Side-chain changes in a minibinder against a thermonuclease family protein

The target is a thermonuclease family protein.

Target sequence: MKIFSFSTLVVCLLTTNTYADFSGKVYSVTDGDTITVISNNQKQIVRLENIDAPETSHPNSSVPTQPYGQASRQFLNSLVYGKVVYVKSNKMDLYKRNIGTVYIGNLNVNLNLVENGFAWYSREYGNDQSYVDAENRAKYRKLGLWNDKNPIYPATWRKYYR

Starting binder sequence: MREPLRELREAAREYGIEADAESLKRDVREAYERGNPEKAVVYSFVLSALSLVENPSSEEEAQVAVASFKAFARYNDFERVLRQ

Co-folded model of the target and the binder:
């Protein structure tokens, strides 16, 4: 039946949405939760989903670098820069950033940042237990930013200095 | 040598890690080439800590970086990971 065949084609096209998922070489690391990936000779800005890294200062912003901001960026940079990554893209935002999860082989980079205390789990996207558990382990183990006596959530940091 | 830098190097040396930027970058690359992302994470952590103690935004940041490295090493069983 033509409707069944059309539905099959639509499912295949929708499930192979190449603008959503892609692979490419990491061109640069902007901060602890934002990278630029080259895919098909195009720069794709990727915002790491489910995490919020400590702030780094930016031009035209009064928000200073947060404790561990440089460390988070440099950890991510040493882990992914120049490597081919797989981006499981969830959505695009209004600024044309891919909001997604970054993988090197079987390594979930987003989750690894939280596990090792280089980012908070961002609960804006609901309640993902693997991120909750990773954050709790990092806190208990006093890893990365959790070794700071008074760690400050990045959204609070931004509000304080804006 | 700054005190936090010396402390970091001494602590890393207990695990056979030379806390030197060029050595660590090579170690990260080699770990990926051998299919061992767990090692790459270890060396990346040391590289990040080294950057903080060499170019801290405050003295407190450098001191926290050393303490954080020691905690990371203890809880992530560096000896087991580095043997792989």

All structures and binding outcomes here are predicted by computer, and none has been measured.

Step 1 makes F45→E/Y75→F in the starting binder, and the variant ranks worse. Helix 3 trades an aromatic ring for a negative charge, while helix 4 loses a tyrosine hydroxyl. Neither design can be placed reliably on the target, so contacts cannot explain the difference.

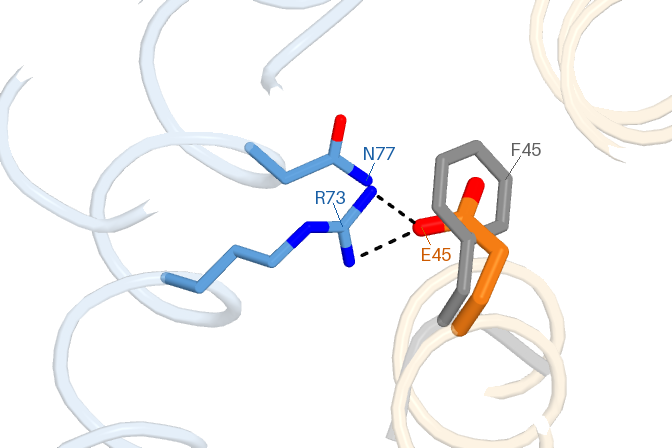
F45→E near target R73 and N77, with the old binder overlaid on the new pose (old side chain gray, new one orange, target residues blue). The close-ups each come from a single predicted structure, whose polar contacts are dashed; the discussion ignores those that don't recur across predictions.

Step 2, again from the start, tries F45→M/Y75→I and is predicted to bind worse. Both positions stay hydrophobic but lose their rings. With the binding mode still uncertain, this only hints that ring shape matters at one of them. The start remains the best design so far.

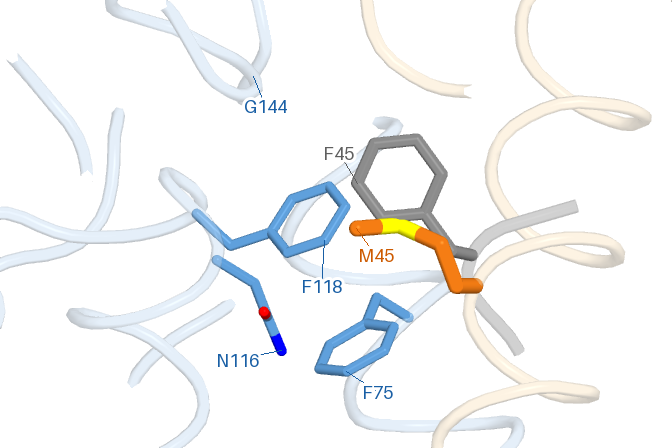
F45→M among target F75, N116, F118 and G144.

Step 3 puts V64→D/A67→R into helix 4, and the design ranks far better. The binder now has a defined placement, with D64 resting against target loop residue N147 and R67 just brushing it. Polar side chains plausibly suit this asparagine better than valine and alanine do, although such light contacts hardly explain so large a gain, and neither change is tested alone. Both are carried forward.

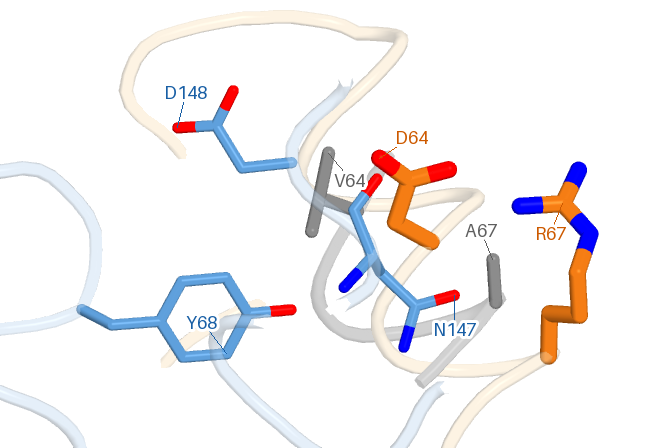
V64→D/A67→R beside target Y68, N147 and D148.

Step 4 adds S68→A/Y75→S, which ranks far worse than the step 3 design. Binder S68 had hydrogen-bonded to the backbone of target G144, and binder Y75 had lain against target R141. Alanine cannot form that bond, and serine offers little surface in place of a ring. Either loss could explain why the variant has no dependable placement.

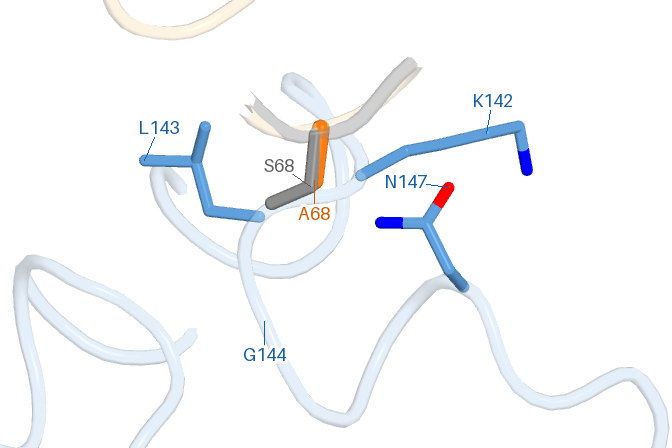
S68→A on the earlier pose, with target K142, L143, G144 and N147.

With Y32→L/S68→D in step 5, predicted binding is far worse. Y32, on binder helix 2, had nestled against target L79, K83 and I104 and hydrogen-bonded to the L79 backbone. The new contacts are uncertain, but leucine lacks both the reach and the hydroxyl of tyrosine. Aspartate, unlike serine, normally cannot donate a side-chain hydrogen bond, and its charge may sit poorly beside target G144.

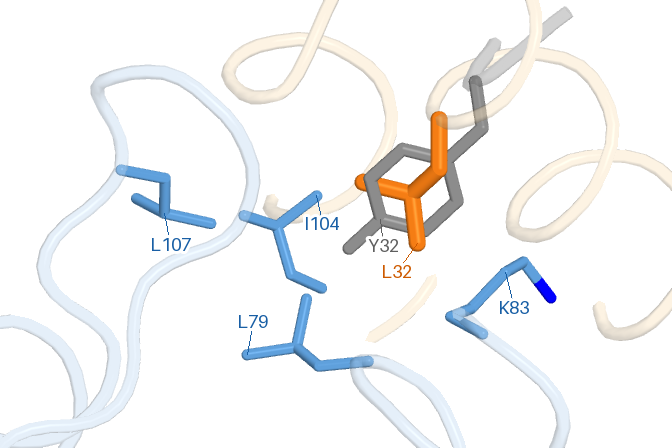
Y32→L on the earlier pose, with target L79, K83, I104 and L107.

Step 6, S44→M/E60→W, ranks far worse and leaves the docking unresolved. Binder S44 had fitted against target F75 while hydrogen-bonding to S78, a close approach between helices that methionine probably crowds. Tryptophan also removes the salt bridge from binder E60 to target K149, so the two effects cannot be separated.

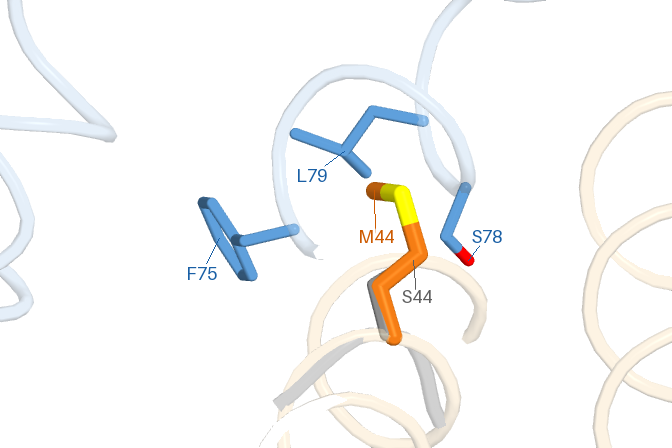
S44→M on the earlier pose, facing target F75, S78 and L79.

In step 7, V41→S/Y75→E is predicted to bind far worse. V41 of binder helix 3 had covered a largely hydrophobic patch of target F75, L107 and N112, which a small polar serine probably fills poorly. Glutamate at binder position 75 could in principle pair with target R141, but no trustworthy arrangement emerges to support that idea.

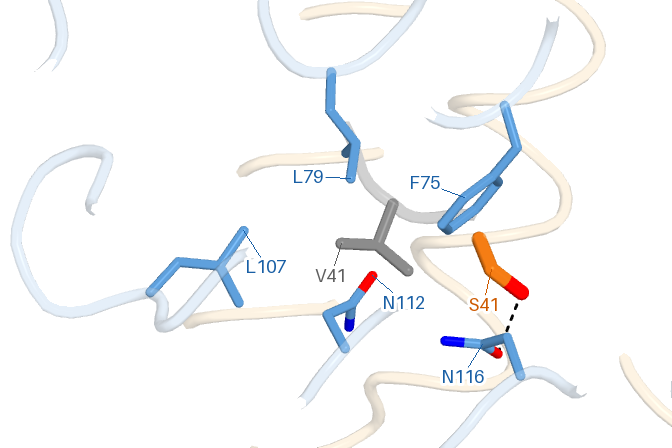
V41→S among target F75, L79, L107, N112 and N116.

Step 8 changes helix 3 with F45→K/S48→N and ranks far worse. Binder F45 had leaned on target N116 and F118. Binder S48 had sat against target F75 and F118, with a hydrogen bond to the backbone of A71. The variant's position is unclear, but a charge beside these aromatic rings and a larger polar group in the serine's space are both plausible costs.

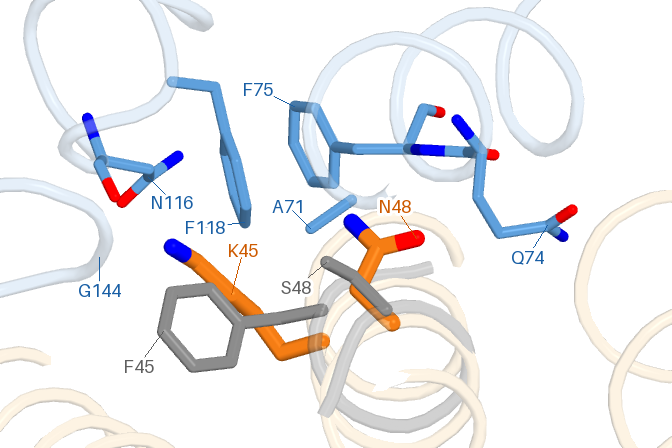
F45→K/S48→N on the earlier pose, with target A71, Q74, F75, N116, F118 and G144.

Step 9 introduces L52→Y/Y75→R, and the ranking is far worse, with no settled binding mode. L52 on binder helix 3 had contacted target Y68 and A71, where tyrosine may be too bulky. Arginine at binder position 75 would bring a like charge close to target R141, and repulsion may contribute.

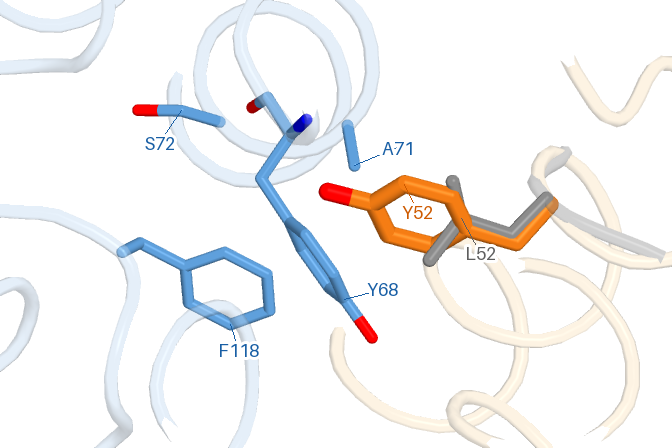
L52→Y on the earlier pose, near target Y68, A71, S72 and F118.

Step 10 makes E60→Q/N76→T in helix 4, for far worse predicted binding. Neither new residue keeps a consistent contact with the target. Neutral glutamine gives up the salt bridge to target K149, and threonine loses the asparagine's faint touch on target N116. The lost charge pair is the more obvious suspect, though a β-branched threonine may also strain the helix.

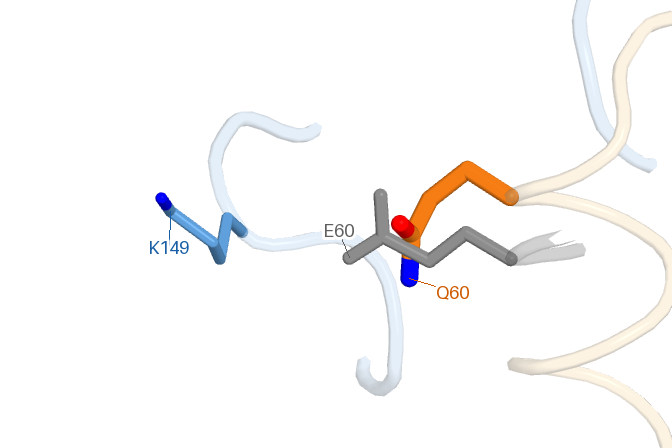
E60→Q with target K149.

Step 11 tests R9→L/E61→I, which ranks far worse and cannot be positioned with confidence. Binder R9, on helix 1, had no lasting target contact, and binder E61 only grazed target P67 and Y68. These contacts do not explain the size of the drop. The step 3 design is still the best design so far.

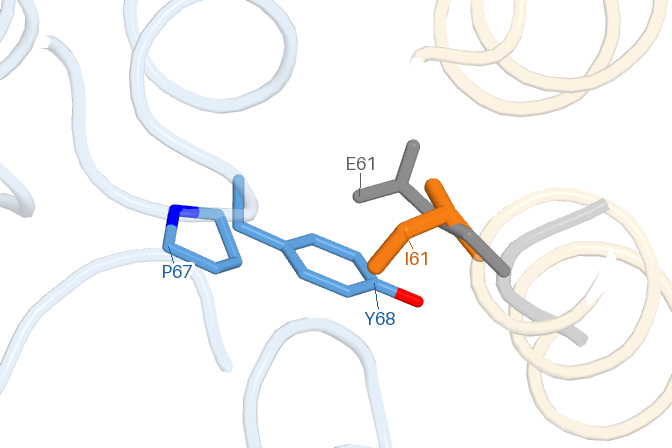
E61→I on the earlier pose, beside target P67 and Y68.

Step 12 applies L47→R/D64→S, and the design ranks better. On helix 3, leucine had only skimmed target Q74 and S78, whereas arginine lies against S78 and hydrogen-bonds to it. Binder position 64 exchanges its contact with target N147 for a hydrogen bond to target Y68, and binder R67 gains a hydrogen bond to N147. A long polar side chain seems to suit the polar surface around S78, and the smaller serine may leave R67 room to settle. The gain belongs to the pair, and both changes are kept.

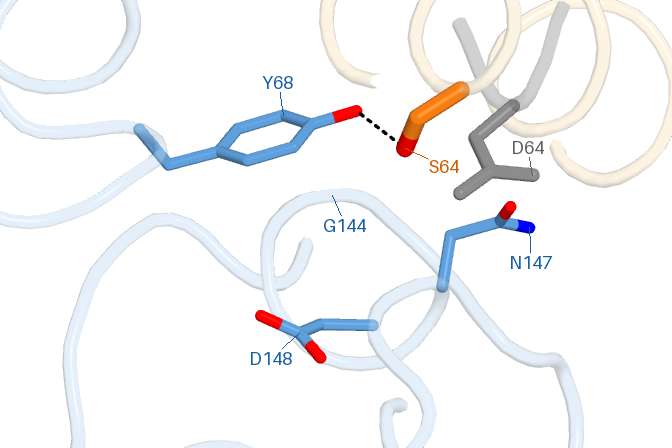
D64→S among target Y68, G144, N147 and D148.

Step 13, R47→A/E61→K, is predicted to bind far worse than the step 12 design, and its placement is unreliable. Alanine cannot keep the hydrogen bond to target S78. In the best design so far, binder E61 hydrogen-bonds to the backbone of target Y68, and lysine, with the opposite charge and no side-chain acceptor, probably disrupts that bond too.

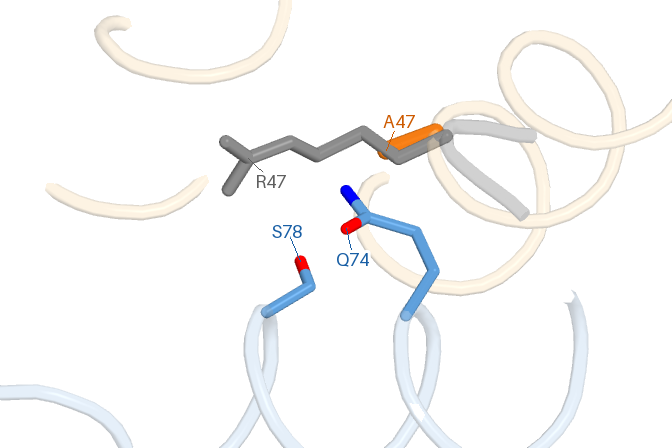
R47→A on the earlier pose, next to target Q74 and S78.

For E61→W/Y75→Q in step 14, the ranking is far worse. Tryptophan puts a bulky ring where glutamate had bonded to the target Y68 backbone. Glutamine removes the binder ring that had rested on target Y140 and R141. No clear new contacts can be assigned, but helix 4 may be loosened at both ends.

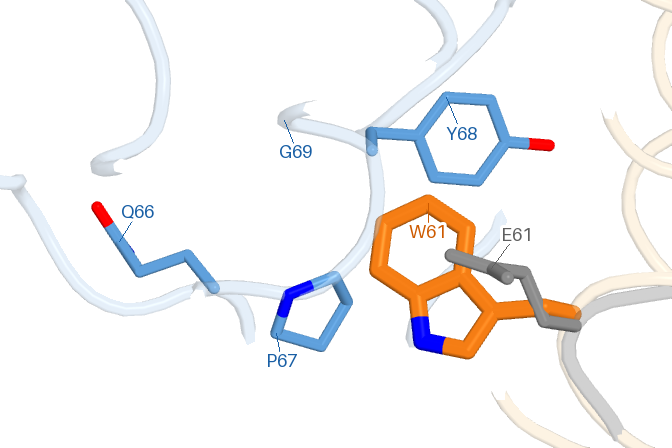
E61→W on the earlier pose, along target Q66, P67, Y68 and G69.

Step 15 combines S64→D/Y75→V and is predicted to bind far worse, with no well-defined complex. The serine that bonded to target Y68 is gone, and valine is probably too short to span target Y140 and R141. Aspartate at binder position 64 was compatible with docking in step 3, which casts more suspicion on valine, although that design also differed at position 47.

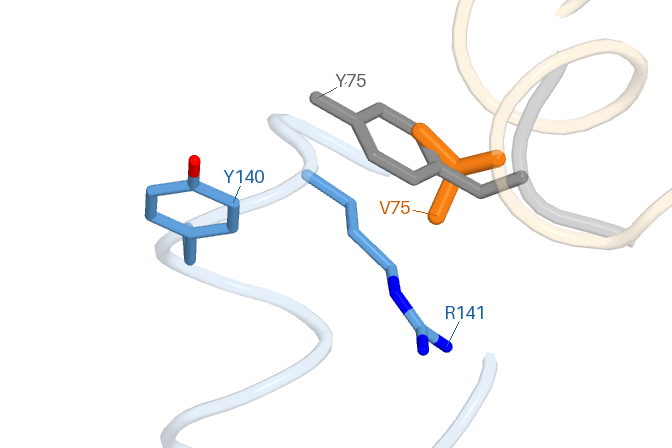
Y75→V on the earlier pose, against target Y140 and R141.

The best design overall comes from step 12. It carries L47→R/V64→S/A67→R relative to the start, ranks far better than the start, and has a confidently predicted interface.

Final binder sequence: MREPLRELREAAREYGIEADAESLKRDVREAYERGNPEKAVVYSFVRSALSLVENPSSEEEAQSAVRSFKAFARYNDFERVLRQ

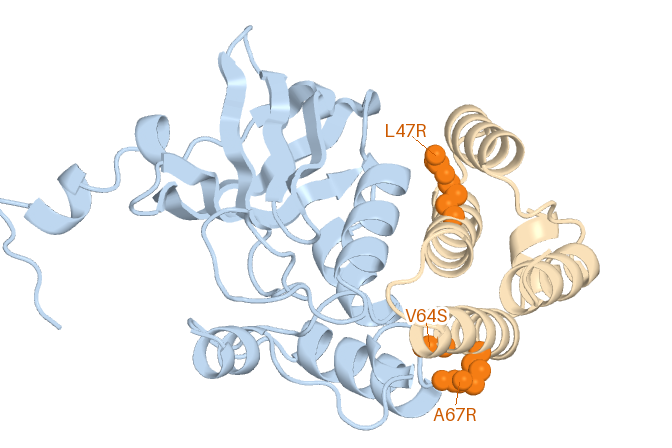
The final complex, with the target pale blue, the binder pale orange and side chains that differ from the start as orange spheres.

The predictions favor a binder that lays helix 3 across the hydrophobic surface around target F75, L79, L107 and F118. That helix presents compact nonpolar P37 and V41, aromatic F45, and a medium-sized aliphatic L52 toward target Y68 and A71. Where it runs closest to the target helix, small hydroxyl-bearing S44 and S48 bond to target S78 and the A71 backbone. Binder Y32 adds both a ring and a hydrogen bond at target L79.

Around this core, the favored side chains are mostly polar. In binder-to-target order, R47 bonds to S78, E61 and S64 to Y68, R67 to N147, and S68 to G144, while the ring of Y75 covers Y140 and R141. The predictions argue against enlarging serines 44 and 48, putting polar or charged groups at 41 and 45, stripping hydrogen-bonding groups from the rim, or replacing E60 or Y75. Because every step changes two residues, each of these single-position preferences remains an inference.